# A nanobody against a DUF3783 domain-containing protein

The target was a DUF3783 domain-containing protein from unclassified Lachnospiraceae. Its site was a helical surface with a hydrophobic patch bordered by charged and polar residues.

Target sequence: MEEKKGMILYYVQDEKKKIQMEVIGMSMSIEMKPLKPSDLNTQIGKLVGLKNITPLDWTQTEKPPAIFGMPEIIIFSGIQNKSLDEFLLSYKNVGIPPVHLKAVTTPKNINWTLYQLIKELSSERAQLEGTVRRLSEARKERE

Starting nanobody (VHH): DVQLQASGGGSVQAGGSLRLSCVASQNIFDMDLMGWYRQVPGSQRERVALILGPHTPIAGSVEGRFTISRDNAKNSIYLQMNNLKPEDSAVYYCRAFADGSYWGQGTQVTVSS

The two are predicted to dock like this:
Amino acid sequence: MEEKKGMILYYVQDEKKKIQMEVIGMSMSIEMKPLKPSDLNTQIGKLVGLKNITPLDWTQTEKPPAIFGMPEIIIFSGIQNKSLDEFLLSYKNVGIPPVHLKAVTTPKNINWTLYQLIKELSSERAQLEGTVRRLSEARKERE
Amino acid sequence: DVQLQASGGGSVQAGGSLRLSCVASQNIFDMDLMGWYRQVPGSQRERVALILGPHTPIAGSVEGRFTISRDNAKNSIYLQMNNLKPEDSAVYYCRAFADGSYWGQGTQVTVSS
Repeated sequence: MEEKKGMILYYVQDEKKKIQMEVIGMSMSIEMKPLKPSDLNTQIGKLVGLKNITPLDWTQTEKPPAIFGMPEIIIFSGIQNKSLDEFLLSYKNVGIPPVHLKAVTTPKNINWTLYQLIKELSSERAQLEGTVRRLSEARKERE
Repeated sequence: DVQLQASGGGSVQAGGSLRLSCVASQNIFDMDLMGWYRQVPGSQRERVALILGPHTPIAGSVEGRFTISRDNAKNSIYLQMNNLKPEDSAVYYCRAFADGSYWGQGTQVTVSS
């Protein structure tokens, strides 16, 4: 009987990239679950198999636009830090192109839809990149 | 283009063994992802075993019975199939990823009860 060491949910478009990630995860006994655009309105907790998820109030839940270009994303759930580090090292060593949106599940984000998580990660990344640019420009001006 | 030639299929009684071979027309040293798939008529091809560097995941239905291996000197990958069952009967295809996805022509495996 194979015991699973957590779950990785992922959305990537390139077939080779998808299979490379799956091979690494499967060899580590991690459950690999591909995401699809139809999952955008599903809560993260439901996608990872949790049963006691706070129901959404759809009157207050933002939905994706009718045409939404879903970005690549990796979500780690229930994976120990050592296994997470090992997966990421193997990912790098194989030479797989990076996936820029990454998250771990938390008590807070398990209640979000996949779309909400993507928006939050995208906003955090844009804010971080803007801060780095502003700091670089300020340093240049002192010189 | 990569050309893949699969061989080693045949007929065998349940409980028997077969070893499939897949020879590539180009140096597989630079192809990091290869594997074996199988297809029963009327069904889609299913993954049986993959090899990616040290990683060799095997489908659960054949785990413990099948082993995938690679011999770069012979430009080949292999599928060792032990304790064969009638449900293993299929056409087996090798696959390689290089600048694209390439398939071999397949080799028939037939397991009699």

Changes in binding were judged from predicted complexes, so structures and outcomes alike were computed, not measured. Numbering ran sequentially along each chain, without an antibody scheme.

In the starting model, binder L33, L50, L52, H55, P57 and F97 covered a patch that included target I19, V23, I24, M26 and V94. Binder R47 and R95 formed salt bridges with target E22 and E15, respectively. In each round, a script made substitutions in the working design, the best nanobody so far.

## Round 1: D32E + L50I + F97N

Binder L50 in CDR2 rested on target V23, and F97 in CDR3 on target K16 and I19, while D32 in CDR1 had no stable partner. The substitutions were predicted to impair binding severely and were dropped. No reliable pose remained, possibly because a small, polar asparagine could not cover I19 as the phenyl ring had.

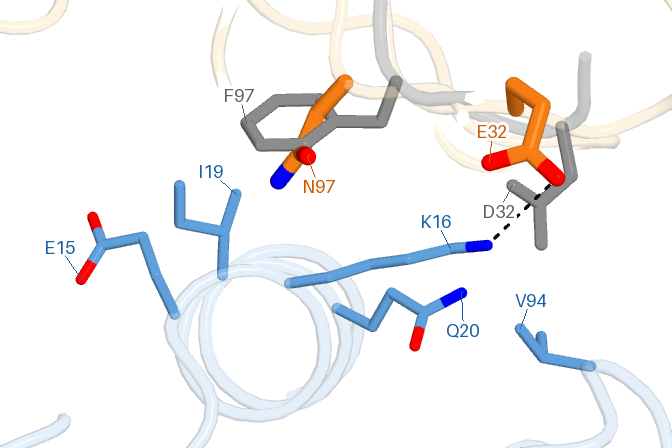
Binder F97N and D32E, with old side chains in gray and new ones in orange, beside target E15, K16, I19 and Q20 in blue. These views use one predicted model apiece and draw its polar contacts as dashes; the text goes by what most predictions agree on, which may be fewer bonds.

## Round 2: T56I + I58Y

Neither T56 nor I58, both in the binder's CDR2, touched the target consistently. This pair was predicted to improve binding and entered the working design.

Binder I56 only grazed target S27, and Y58 found no steady partner, so their own contacts explained little. Elsewhere, binder L33 reached target Q20 and A98 gained a backbone hydrogen bond to target K16, although binder R47 came near the like-charged target K18. A small shift in pose may have been responsible.

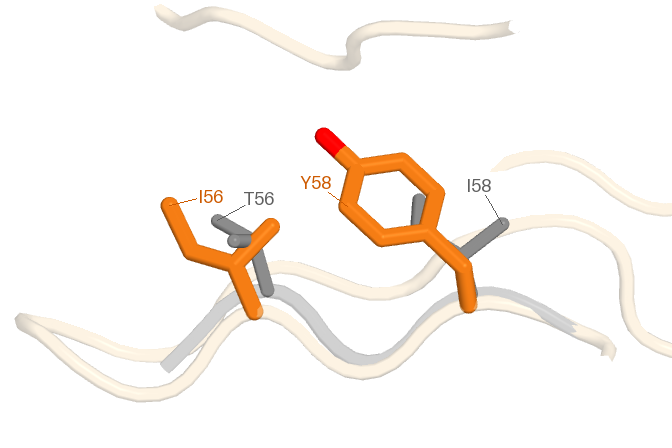
Binder T56I and I58Y, with no target residue near enough to be drawn.

## Round 3: L52S + R95K + A98D

Binder L52 in CDR2 lay against target Q20, V23 and V94. In CDR3, R95 paired with target E15, and A98 made the backbone bond to target K16. The combination was expected to hurt badly and was discarded. The nanobody could no longer be placed with confidence. Serine probably gave up hydrophobic packing, though either CDR3 change could also have contributed.

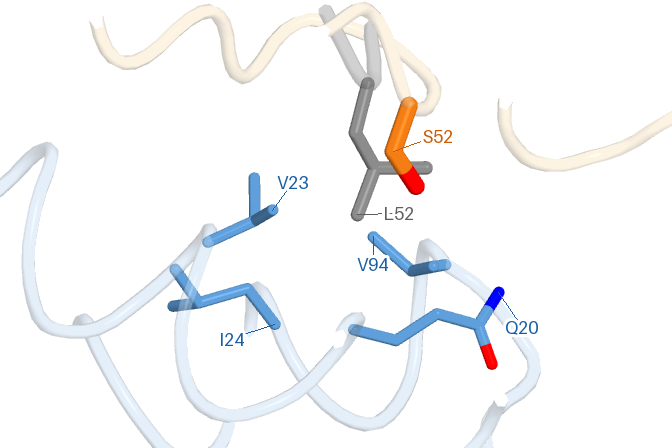
Binder L52S beside target Q20, V23, I24 and V94.

## Round 4: L33E + F97W

Binder L33 in CDR1 touched target I19 and Q20, while F97 touched target K16 and I19. A large predicted loss of binding left the working design unchanged. With the pose uncertain, the cause could only be inferred: glutamate may have buried a charge against I19, or tryptophan may have been too bulky.

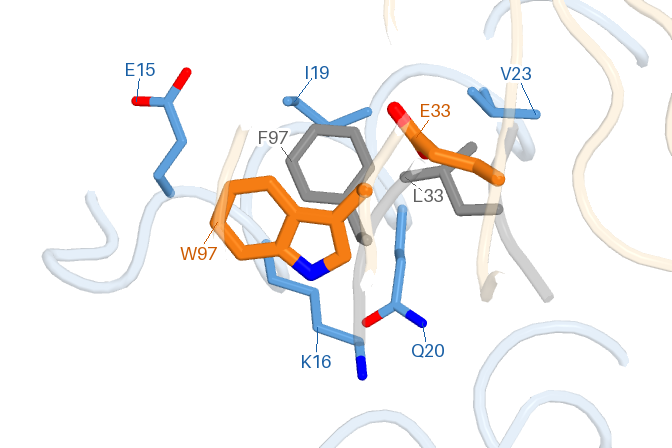
Binder L33E and F97W near target K16, I19, Q20 and V23.

## Round 5: L33I + I56N

Binder L33 sat on target I19 and Q20, and I56 brushed target S27. These substitutions were predicted to impair binding greatly and were not kept. No dependable complex emerged. Isoleucine is as hydrophobic as leucine but branches nearer the backbone, so shape may have mattered at position 33, although I56N was never tested separately.

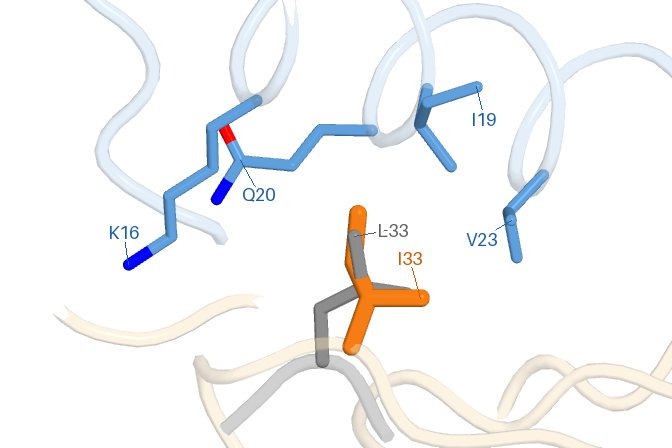
Binder L33I with target K16, I19, Q20 and V23.

## Round 6: L52F + F97T

Binder L52 covered target Q20, V23 and V94, and F97 covered target K16 and I19. Replacing both was expected to hurt severely, so the working design stood. The model settled on no trustworthy pose. Threonine may have been too small to replace the ring at 97, while position 52 had to accommodate extra bulk.

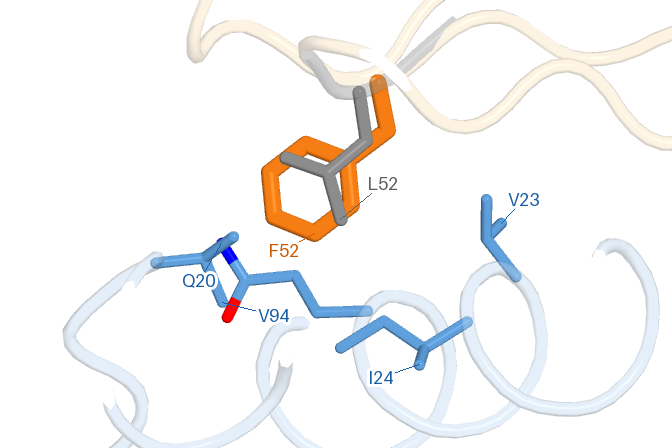
Binder L52F facing target Q20, V23, I24 and V94.

## Round 7: M34V + G53I + P57A

Of these binder residues, only P57 in CDR2 made steady contact, with target V23 and M26. Predicted binding was essentially unchanged, and the variant was not adopted.

Alanine kept both of proline's partners, while V34 and I53 had none. Binder D32 gained bonds to target K16 and Q20, and L52 reached target I24. These gains were perhaps offset as binder M31 left target V94 and L33 left target Q20.

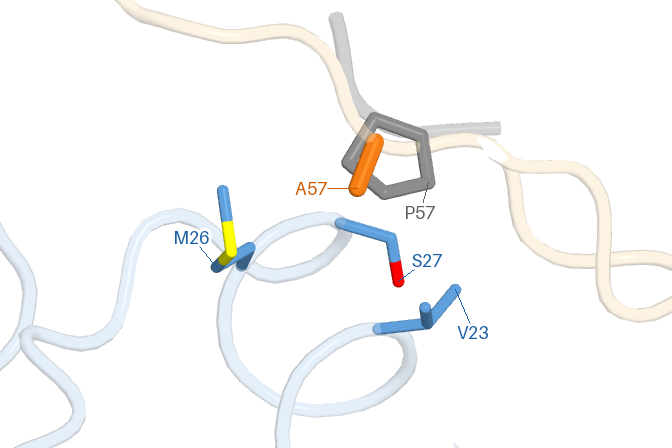
Binder P57A beside target V23, M26 and S27.

## Round 8: L52I + P57L + A98P

Binder L52 and P57 shared target V23, with L52 also on target Q20 and V94 and P57 on target M26. Binder A98 hydrogen-bonded to target K16. The set was expected neither to help nor to hurt, and the working design stayed.

All three replacements kept their partners, with some contacts shifting nearby. This suggested that other aliphatic side chains could serve at 52 and 57, and that the backbone bond at 98 did not require alanine.

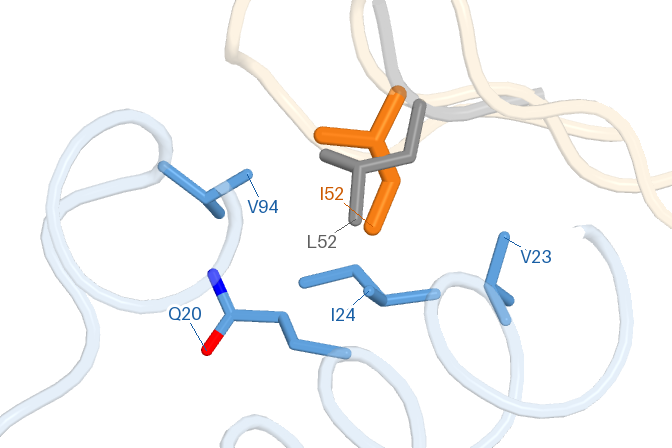
Binder L52I against target Q20, V23, I24 and V94.

## Round 9: L52G + F97Q

Binder L52 met target Q20, V23 and V94, while F97 met target K16 and I19. Binding was predicted to suffer greatly, and the pair was rejected. No credible pose was found. Glycine removed one hydrophobic side chain and glutamine made the other polar, probably uncovering both ends of the patch.

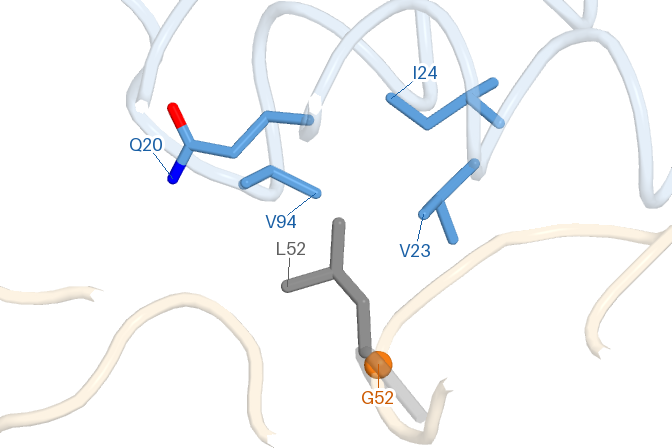
Binder L52G, laid onto the earlier design's pose, with target Q20, V23, I24 and V94.

## Round 10: L50D + L52D

Both binder leucines touched target V23, and L52 also reached target Q20 and V94. The aspartates were predicted to impair binding sharply and were set aside. The binding mode became uncertain, plausibly because two neighboring carboxylates would have had to shed water against a nonpolar surface.

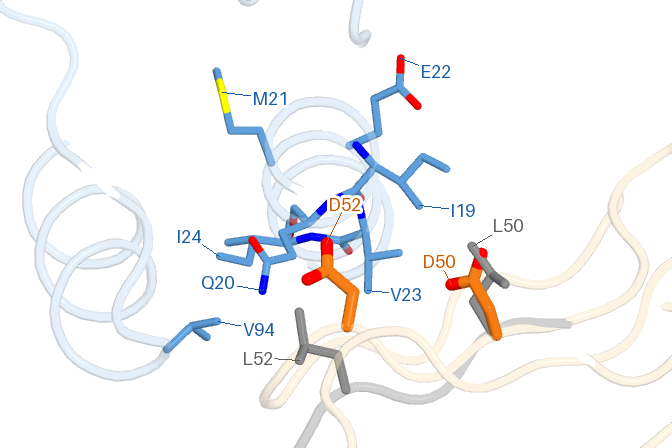
Binder L50D and L52D, overlaid on the earlier design's pose, near target I19, Q20, E22, V23 and V94.

## Round 11: L50W + L52Y + H55S

All three binder residues contacted target V23. H55 also lay against target I24 and S27, hydrogen-bonding to the latter. Expected to hurt heavily, the set went no further. It gave no reliable placement. Two large aromatics may have crowded V23, and serine may have lacked histidine's reach.

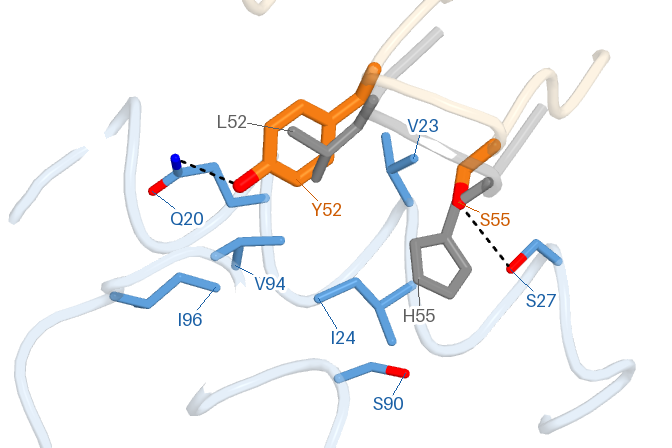
Binder L52Y and H55S among target Q20, V23, I24, S27 and V94.

## Round 12: M31F + P57A + A98N

Binder M31 in CDR1 touched target V94, P57 touched target V23 and M26, and A98 had its backbone bond to target K16. Together the substitutions were expected to help, and all were carried forward.

Binder A57 and N98 preserved the old contacts, whereas F31 had no lasting partner. Binder D32 gained a salt bridge to target K16 and a hydrogen bond to target Q20, and L52 reached target I24, while binder L33 and H55 lost some packing. The same gains had accompanied P57A in round 7 without benefit, so they did not fully explain the result.

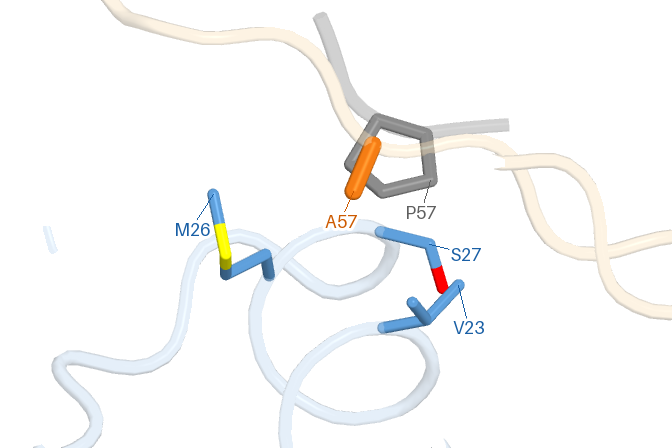
Binder P57A next to target V23, M26 and S27.

## Round 13: L33F + L52R

Binder L33 now rested on target I19, and L52 on target Q20, V23, I24 and V94. The pair was predicted to impair binding drastically and was dropped. No convincing pose survived. Arginine probably brought a charge into mostly nonpolar surroundings, and phenylalanine may have crowded I19.

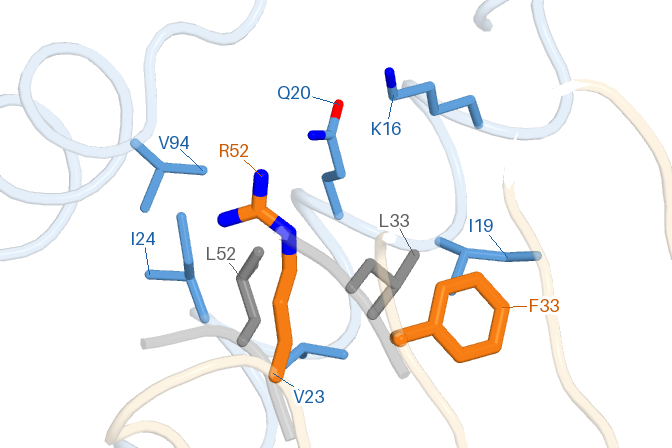
Binder L33F and L52R near target I19, Q20, V23, I24 and V94.

## Round 14: L50I + L52F

Binder L50 contacted target V23, which L52 covered along with target Q20, I24 and V94. This change was expected to hurt, and the working design was retained.

The pose held, with binder I50 adding target I19 and F52 adding target I96, but binder D32 lost its hydrogen bond to target Q20. Wider hydrophobic contact may have come at the expense of the polar fit nearby.

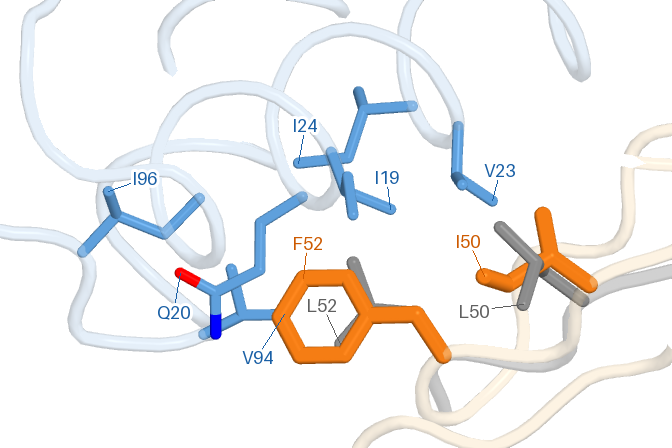
Binder L50I and L52F with target I19, Q20, V23, V94 and I96.

## Round 15: L52F + R95Q

Binder L52 sat among target Q20, V23, I24 and V94, and R95 formed the salt bridge to target E15. The predicted impairment was large, so neither substitution was kept.

Binder F52 again reached target I96, D32 again lost target Q20, and Q95 had no stable partner. The steeper decline than in round 14 suggested a cost for losing the salt bridge, though the variants also differed at position 50.

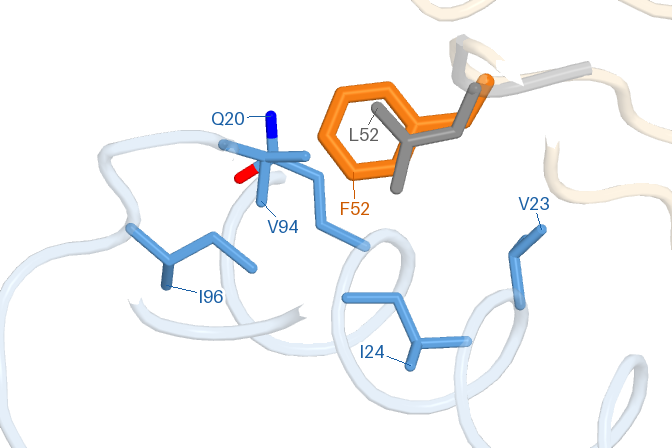
Binder L52F beside target Q20, V23, I24, V94 and I96.

## Round 16: D32Y + R95L + N98E

Binder D32 bonded to target K16 and Q20, R95 to target E15, and N98 through a backbone bond to target K16. The substitutions were predicted to impair binding and were not adopted. Binder Y32 and L95 made no steady contact, and E98 only skimmed K16. Losing two salt bridges and the accompanying hydrogen bonds was the likely cause.

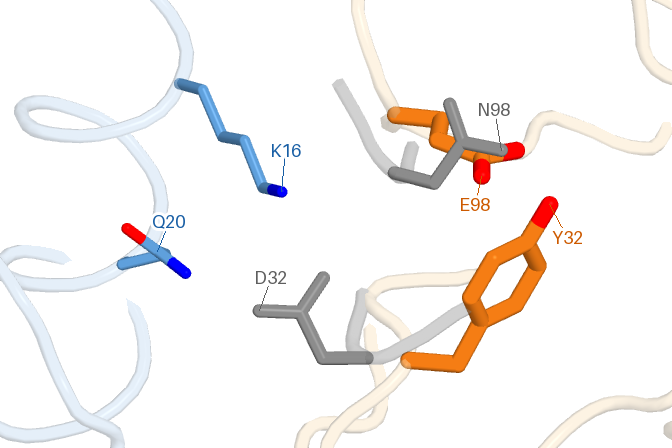
Binder D32Y and N98E near target K16 and Q20.

## The final design and what the predictions favored

The best design came from round 12. It carried M31F + T56I + P57A + I58Y + A98N, had a confidently modelled interface, and was predicted to bind far better than the start.

Final nanobody: DVQLQASGGGSVQAGGSLRLSCVASQNIFDFDLMGWYRQVPGSQRERVALILGPHIAYAGSVEGRFTISRDNAKNSIYLQMNNLKPEDSAVYYCRAFNDGSYWGQGTQVTVSS

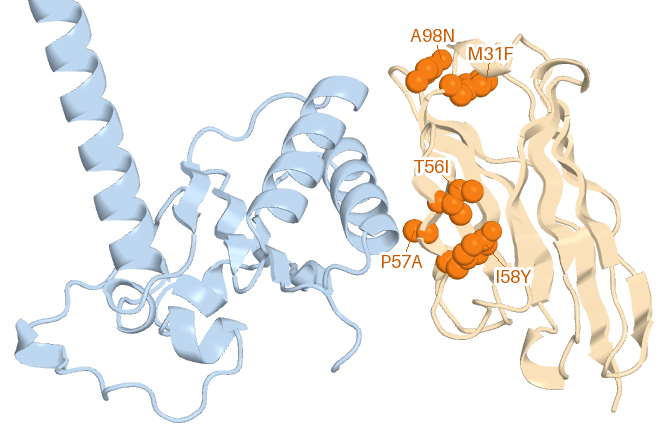
The final complex, with the target in pale blue, the binder in pale orange and side chains that differ from the start as orange spheres.

Substitutions always came in groups, so preferences at single positions remained inferences. The predictions favored a closely fitted hydrophobic center: binder L33 and F97 over target I19, L50 on target V23, and leucine or isoleucine at 52 between target V23 and V94. Binder position 57 covered target V23 and M26 as proline, alanine or leucine.

Around that center, they favored complementary charges, with binder D32 facing target K16, R95 facing target E15 and framework R47 facing target E22. Hydrogen bonds from binder H55 to target S27 and from position 98 to target K16 completed the rim.

Both predicted gains came from peripheral changes that kept these central and charged side chains. The changes to avoid, as modelled, were polar, charged or bulkier residues in the center, reshaping binder L33, and removing the partners of target E15 and K16.